Scientist: The target is the phosphohistidine phosphatase SixA from Litorivicinus lipolyticus: MIVLIRHGHAEPGGPDAQRALSDSGRAEVMATAGWLDGLNLDKPRWFSSPYLRAQQTARLLGGVPELVRQVTPDTASSDAEKALSARYAGDTIVCFHQPLLASLVFRWTGDAVAVPTGAGFCLSGDLLAPGWMTLQDTFAP

The starting design is a 67-residue minibinder: QERRRDRRRRRFSRKYLEKFLQRQLRQFARDRDDESEEGLDRREAALLNEINYFARFMEELEQEAEQ

In silico complex, binder last:
């Protein structure tokens, strides 16, 4: 399974890539951690964008993420799919951003989803390709 | 292959694309107050790029269906 997670709410200001999680963002992520534990993933691999708020989200969820440069907010969904396809082996967790997250869910499953900060999306399937994935569960903190 | 192409057509109809785009625009508007100006500019550019990508993707699926 692959689990897509939008980072928690972040403090305003810039530089954008260095915005840290807010107090409310950390609370969102802790709620999402409870949901994630209930999925019973088997030794998942952890990935995040290099943006601070995404890395902090993965760490609060209990992972040590490997950075993927191709899951930034401005990455095209086709480029993100290519990068994630090279890494998808067994249960996988990715912490990253809108609008890319909703684009990938739509691209792989055809589902149009709302993605608030801290939201999680559990997808099943063998290939990260259009029409090959099924949306199994969602969480909004 | 035929089952896979049929599934793609059902999932990516123009009606579902419109629903997806409306959700993305609504989410963008809701997020405005919580984003940096730099971040908002990047999200807008990314959203426009995805709109163009999905329009082309739908054309490809429709061309495959006409064969």
């Amino acid at each position: 399974m692959i689990v897509l997670i939008r980072h928690g709410h972040a403090e305003p200001g810039g530089p954008d890539a260095q915005r840290a999680l807010s107090d409310s963002g950390r609370a969102e992520v802790m709620a999402t951690a409870g949901w994630l534990d209930g999925l019973n993933l088997d030794k998942p691999r952890w990935f995040s964008s290099p943006y601070l708020r995404a890395q902090q989200t993965a760490r609060l969820l209990g992972g040590v993420p490997e950075l993927v440069r191709q899951v930034t907010p401005d990455t095209a969904s086709s480029d993100a799919e290519k990068a994630l396809s090279a890494r998808y082996a067994g249960d996988t967790i990715v912490c990253f951003h809108q609008p890319l997250l909703a684009s990938l869910v739509f691209r792989w499953t055809g589902d149009a989803v709302a993605v608030p900060t801290g939201a999680g999306f559990c997808l099943s399937g063998d290939l990260l390709a259009p029409g090959w994935m099924t949306l199994q569960d969602t969480f909004a903190p | 292959q035929e089952r896979r192409r049929d599934r793609r057509r059902r999932r990516f109809s123009r009606k579902y694309l419109e629903k997806f785009l409306q959700r993305q625009l609504r989410q963008f508007a809701r997020d405005r107050d919580d984003e940096s100006e730099e971040g908002l500019d990047r999200r807008e550019a990314a959203l426009l790029n995805e709109i163009n990508y999905f329009a082309r993707f739908m054309e490809e699926l429709e061309q495959e269906a006409e064969q």

How does it sit on the target?

Colleague: The prediction gives it no reliable placement, so we can't yet say which of its side chains meet SixA. Every structure and outcome here is computed, and none comes from an assay.

Scientist: The first round changes R7E, in the binder's first helix. What happens?

Colleague: It is predicted to be neutral, and we keep the starting design. A positive charge turns negative in an arginine-rich stretch, but neither version settles on the target, so I can't assign the residue a partner.

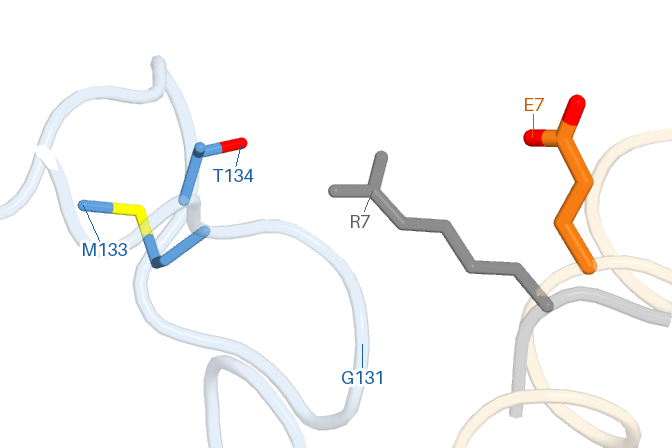
R7E near the target's G131, M133 and T134, with the old side chain gray, the new one orange and target residues blue. Throughout, dashed lines are the polar contacts of just the one model drawn; the text goes by what most predictions agree on, which may be fewer bonds.

Scientist: What about A46N and F54L together, in the third helix?

Colleague: The pair is predicted to be harmful. Asparagine favors a helix less than alanine does, and leucine offers less nonpolar surface than phenylalanine. Either could matter, and the placement is still uncertain.

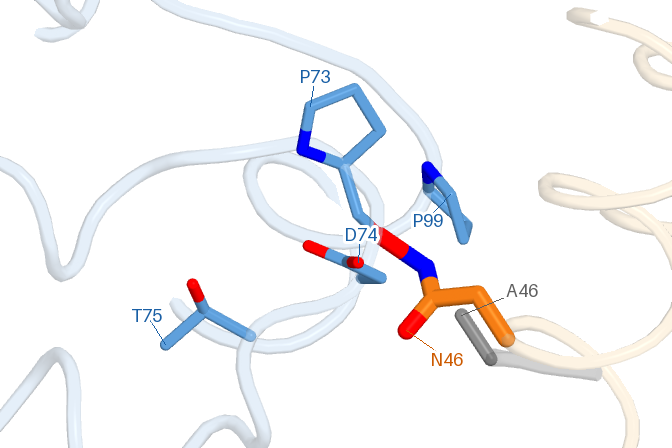
A46N with the target's P73, D74, T75 and P99.

Scientist: And F20I, in the second helix?

Colleague: That is predicted to be deleterious. The side chain stays hydrophobic but trades a flat ring for a smaller, branched shape. There are no dependable contacts to explain the loss.

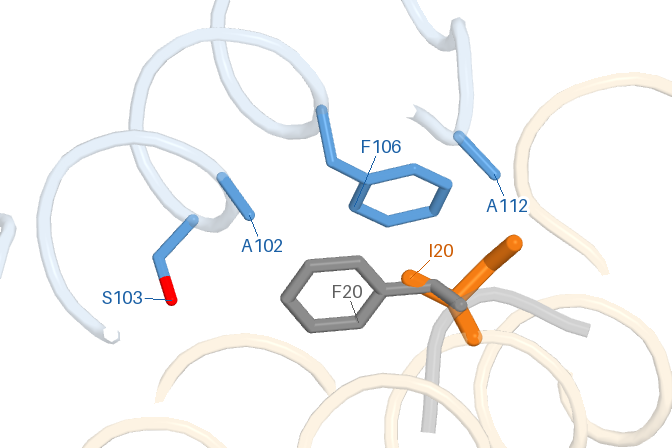
F20I beside the target's A102, S103, F106 and A112.

Scientist: How does Y53P fare?

Colleague: It is predicted to destabilize the complex. Proline lacks the backbone hydrogen that a helix needs for its hydrogen bonds, so it may kink the third helix as well as removing an aromatic ring.

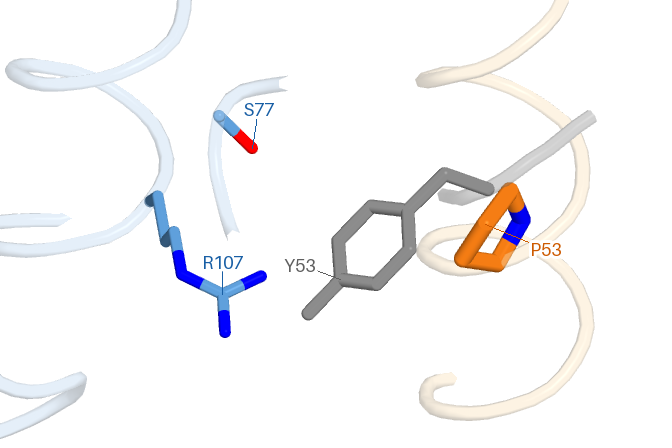
Y53P with the target's S77 and R107.

Scientist: Does E50K, on the same helix, make a difference?

Colleague: Yes, the charge reversal is predicted to be harmful. The position may prefer an acid, though with the binder's location unresolved that is only an inference.

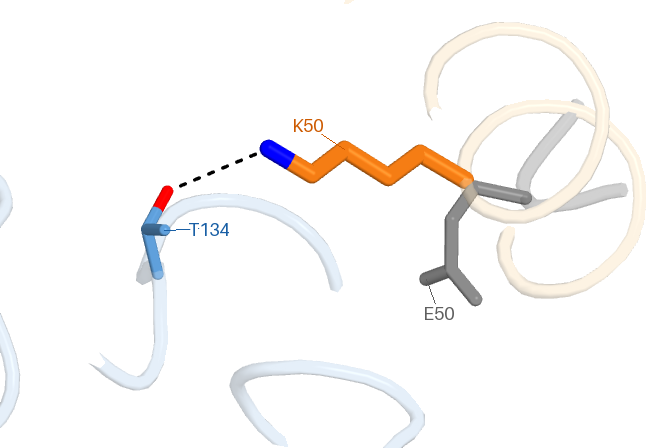
E50K and the target's T134, with the old binder laid onto the new pose.

Scientist: What does position 20 make of another ring, with F20H?

Colleague: Histidine is predicted to be deleterious, as isoleucine is. One keeps a ring and the other keeps the hydrophobicity, which suggests the position wants both.

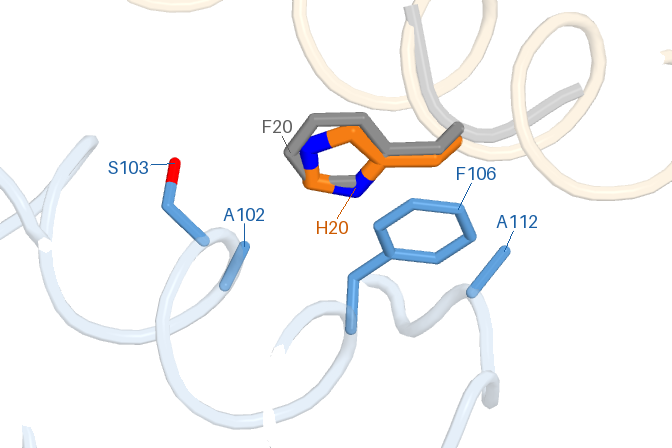
F20H beside the target's A102, S103, F106 and A112.

Scientist: Further along the second helix, what about Q27L?

Colleague: This change is predicted to destabilize the complex. Leucine can't make the hydrogen bonds of glutamine's amide, but neither model is certain enough to identify a lost partner.

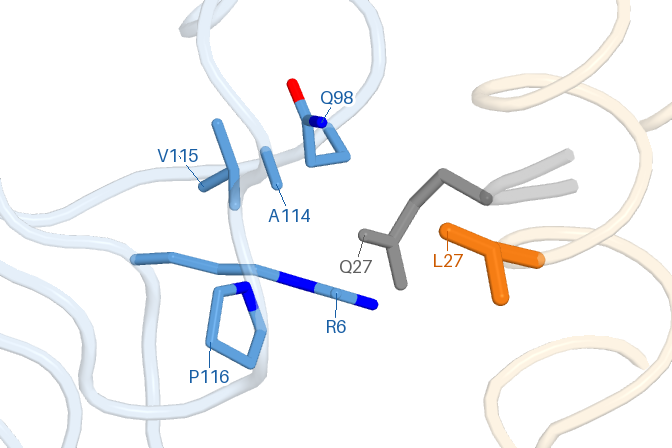
Q27L among the target's R6, Q98, A114, V115 and P116.

Scientist: The next round combines R11K, in the first helix, with F54V.

Colleague: Together they are predicted to be harmful. Lysine keeps the charge with fewer hydrogen-bond donors, and valine is much smaller than phenylalanine. Both rounds that shrink F54 do worse, but each has a second change, so I can't single it out.

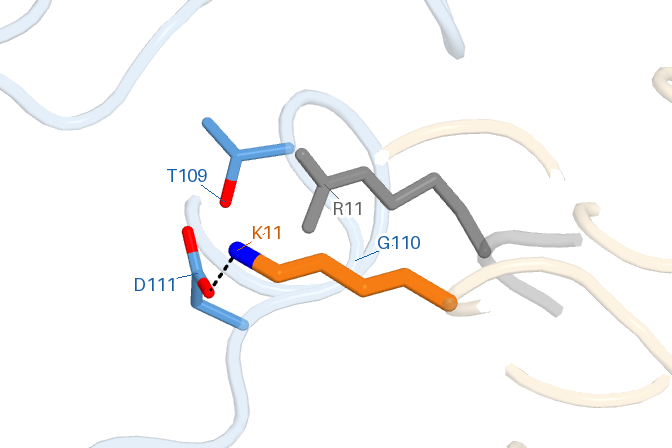
R11K with the target's T109, G110 and D111.

Scientist: And L17S, early in the second helix?

Colleague: Serine is predicted to be deleterious there. Losing the leucine could remove nonpolar packing within the binder or against SixA, and these uncertain placements can't tell us which.

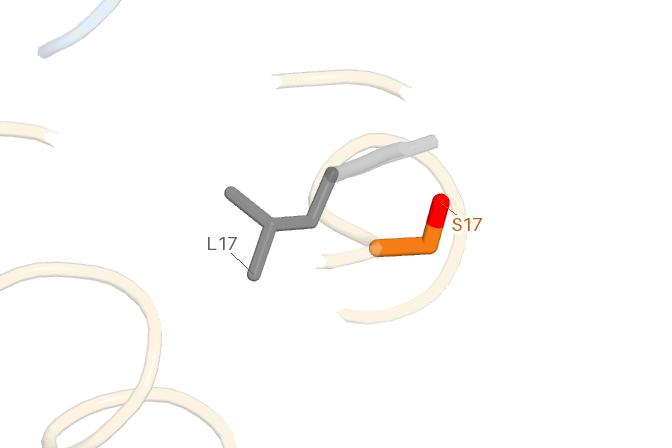
L17S, with the old binder laid onto the new pose and no target residue close enough to draw.

Scientist: What does E35D do, in the loop between the second and third helices?

Colleague: It is predicted to stabilize the complex, and this becomes the best design so far. The binder now takes a well-defined position, with its D35 forming a salt bridge to the target's R19. Aspartate has the same charge on a shorter side chain, so the gain may come from where the acid is held or how the loop bends.

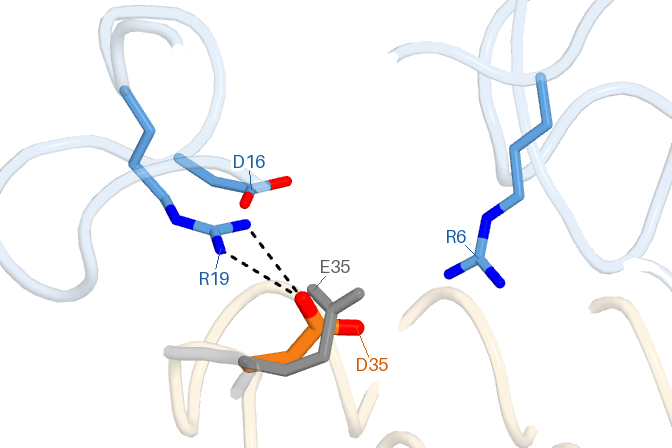
E35D with the target's R6, D16 and R19.

Scientist: With D35 carried forward, how does R42K fare in the third helix?

Colleague: The swap is predicted to be harmful, so arginine stays. It forms a salt bridge with the target's D16 and rests against the target's D74. Lysine still touches D74 but gives up the bridge for a hydrogen bond to the target's Y51. Elsewhere, the binder's R7 gains a hydrogen bond to the target's G131 backbone, and its D34 gains one to the target's H9. These apparently don't compensate, and I infer that arginine's longer reach and broad charged tip suit this acidic patch.

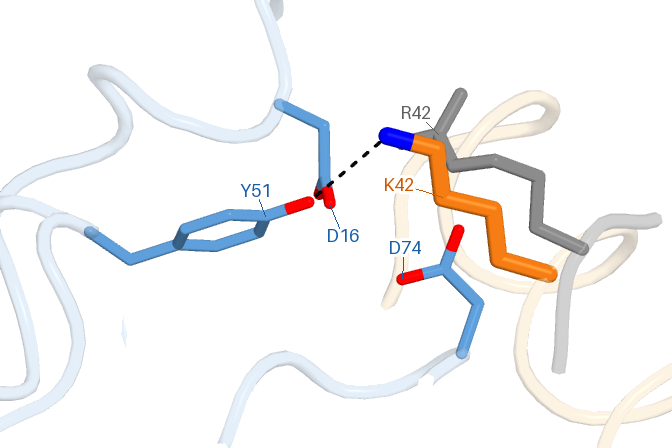
R42K with the target's D16, Y51 and D74.

Scientist: What about two tyrosines, Q24Y and R42Y?

Colleague: They are predicted to be strongly deleterious, and the binder loses its defined position. In the best design so far, Q24 on the second helix hydrogen-bonds to the backbone of the target's P99, and R42 pairs with the target's D16. A bulky ring may not fit the first site and supplies no positive charge at the second. Their effects can't be separated.

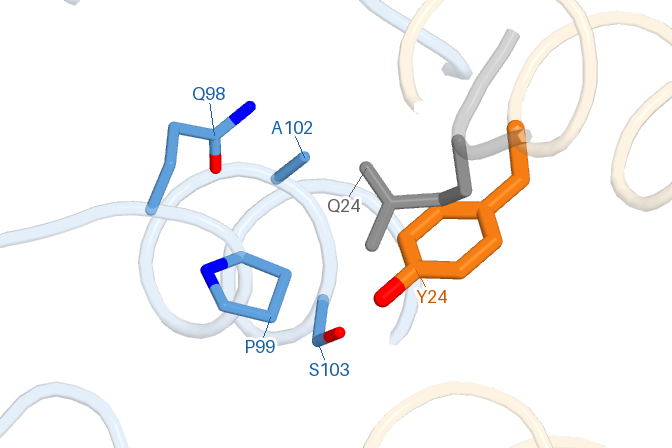
Q24Y with the target's Q98, P99, A102 and S103.

Scientist: Back at position 50, what happens with E50S?

Colleague: It is predicted to destabilize the complex severely. Glutamate hydrogen-bonds to both the backbone and the side chain of the target's S77, and lies against that residue and the target's S103. With serine, the placement becomes unreliable. A carboxylate can accept several hydrogen bonds at once, which a short hydroxyl side chain probably can't match. That would fit lysine's result too.

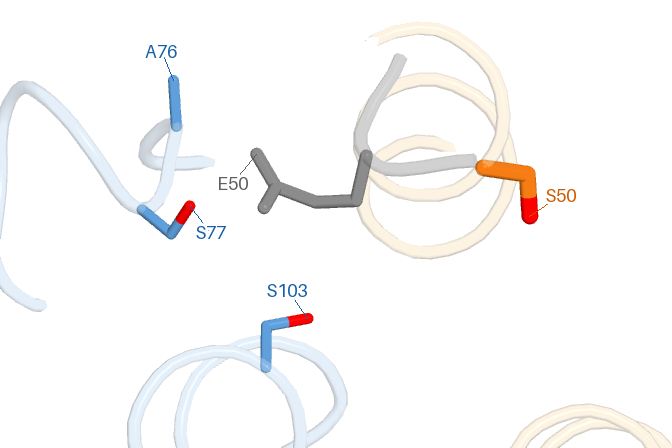
E50S with the target's A76, S77 and S103, the variant laid onto the earlier design's pose.

Scientist: And F57Y, further along that helix?

Colleague: That single hydroxyl is predicted to be very harmful. The phenylalanine sits against the target's P130, whereas the tyrosine variant finds no settled position. The hydroxyl may crowd the contact or be buried without a partner, though one contact hardly explains so large a loss.

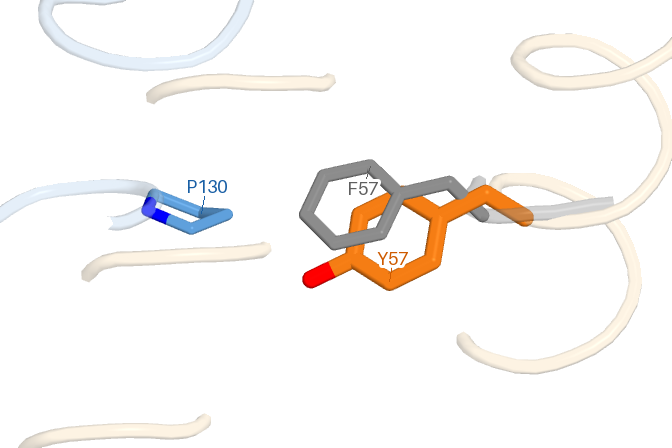
F57Y beside the target's P130.

Scientist: What about Y16K, near the start of the binder's second helix?

Colleague: It is predicted to be highly beneficial, and it joins D35 in the best design so far. Tyrosine only grazes the target's F106 and G110, and lysine brushes those and A112 just as lightly. Elsewhere, the binder's R7 now leans on the target's G131 and its R11 hydrogen-bonds to the target's T134, although D35 comes near the like charge of the target's D16. The contacts at the changed position don't explain the gain. Perhaps a flexible, water-friendly side chain at the edge lets the first helix settle.

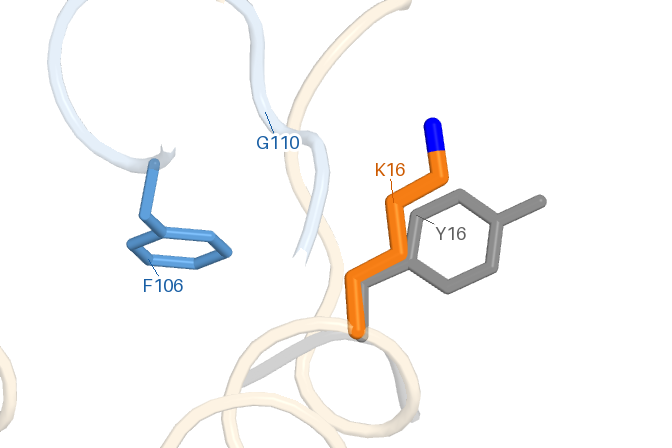
Y16K near the target's F106 and G110.

Scientist: On that design, how do Q27M and E50I fare together?

Colleague: The combination is predicted to be highly deleterious, so both are dropped. The binder's Q27 hydrogen-bonds to the backbone of the target's V115, and E50 has its bonds to the target's S77. Nonpolar replacements can't reproduce these, and the placement becomes uncertain again. That agrees with the earlier changes at both positions, but doesn't show which costs more.

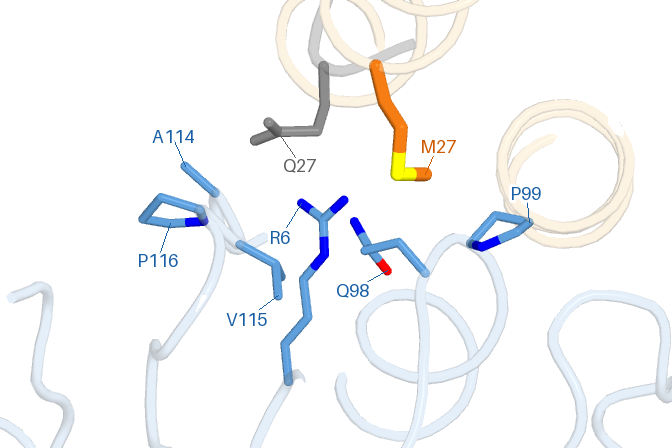
Q27M with the target's R6, Q98, P99, A114, V115 and P116, the variant laid onto the earlier design's pose.

Scientist: And R23L, in the second helix, together with E50D?

Colleague: This pair is predicted to stabilize the complex, and both are kept. Leucine covers the target's A112 and V113 as arginine does, but brings no charge to that nonpolar patch. Aspartate keeps both hydrogen bonds to the target's S77 and adds one to its S103, so an acid still seems suited to these serines.

Elsewhere, the binder's Q24 meets the target's A102, its R42 forms a salt bridge with the target's D74, and its R43 touches the target's P73. Its Y53 loses a hydrogen bond to the target's R107. Neither change is tested alone, so the credit belongs to the pair.

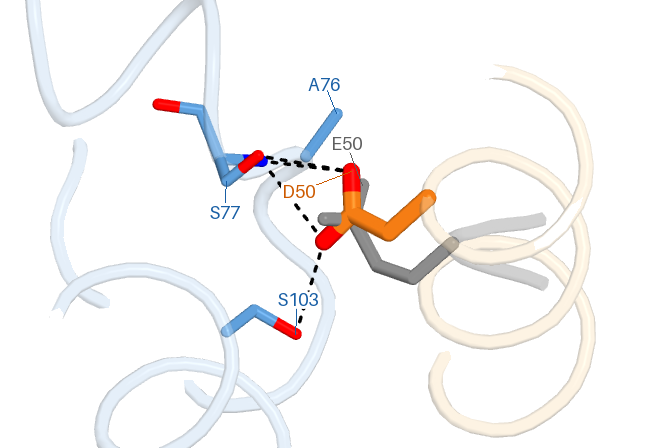
E50D with the target's A76, S77 and S103.

Scientist: Which design is best overall?

Colleague: The one carrying Y16K, R23L, E35D and E50D. It has a confidently modelled interface and is predicted to form a far more stable complex than the starting design: QERRRDRRRRRFSRKKLEKFLQLQLRQFARDRDDDSEEGLDRREAALLNDINYFARFMEELEQEAEQ

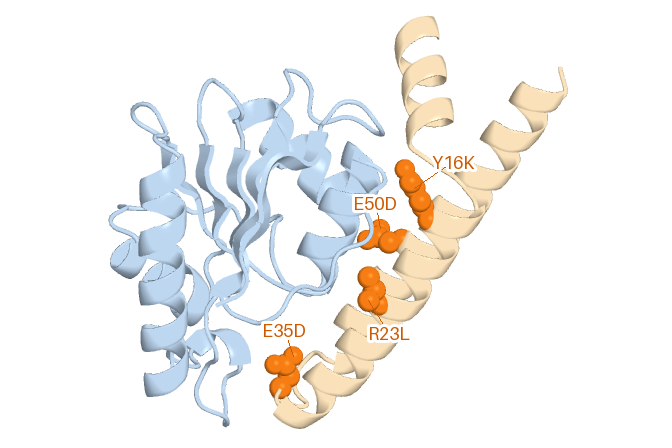
The whole final complex, with the target pale blue, the binder pale orange and side chains that differ from the start as orange spheres.

Scientist: So what does this target want from a binder?

Colleague: The predictions favor hydrophobic side chains around the target's F106, supplied by the binder's F12, L17, F20 and F54. They also favor phenylalanine at 57 against the target's P130, and accommodate leucine at 23 over its A112 and V113.

Polar groups surround that patch. An acid at binder position 50 engages the target's S77 and S103, while glutamines at 24 and 27 offer hydrogen bonds to the target's backbone. The binder's D31 and D35 pair with the target's R6 and R19, and its R42 and R43 pair with the target's D74 and D16, respectively. In the first helix, R11 hydrogen-bonds to the target's T134 and nearby backbone. At the edge, lysine is preferred to tyrosine at binder position 16.

The predictions argue against losing the acid at 50, making 27 nonpolar, replacing R42 even with lysine, shrinking L17 or F20, adding a hydroxyl to F57, or putting proline into the third helix at 53.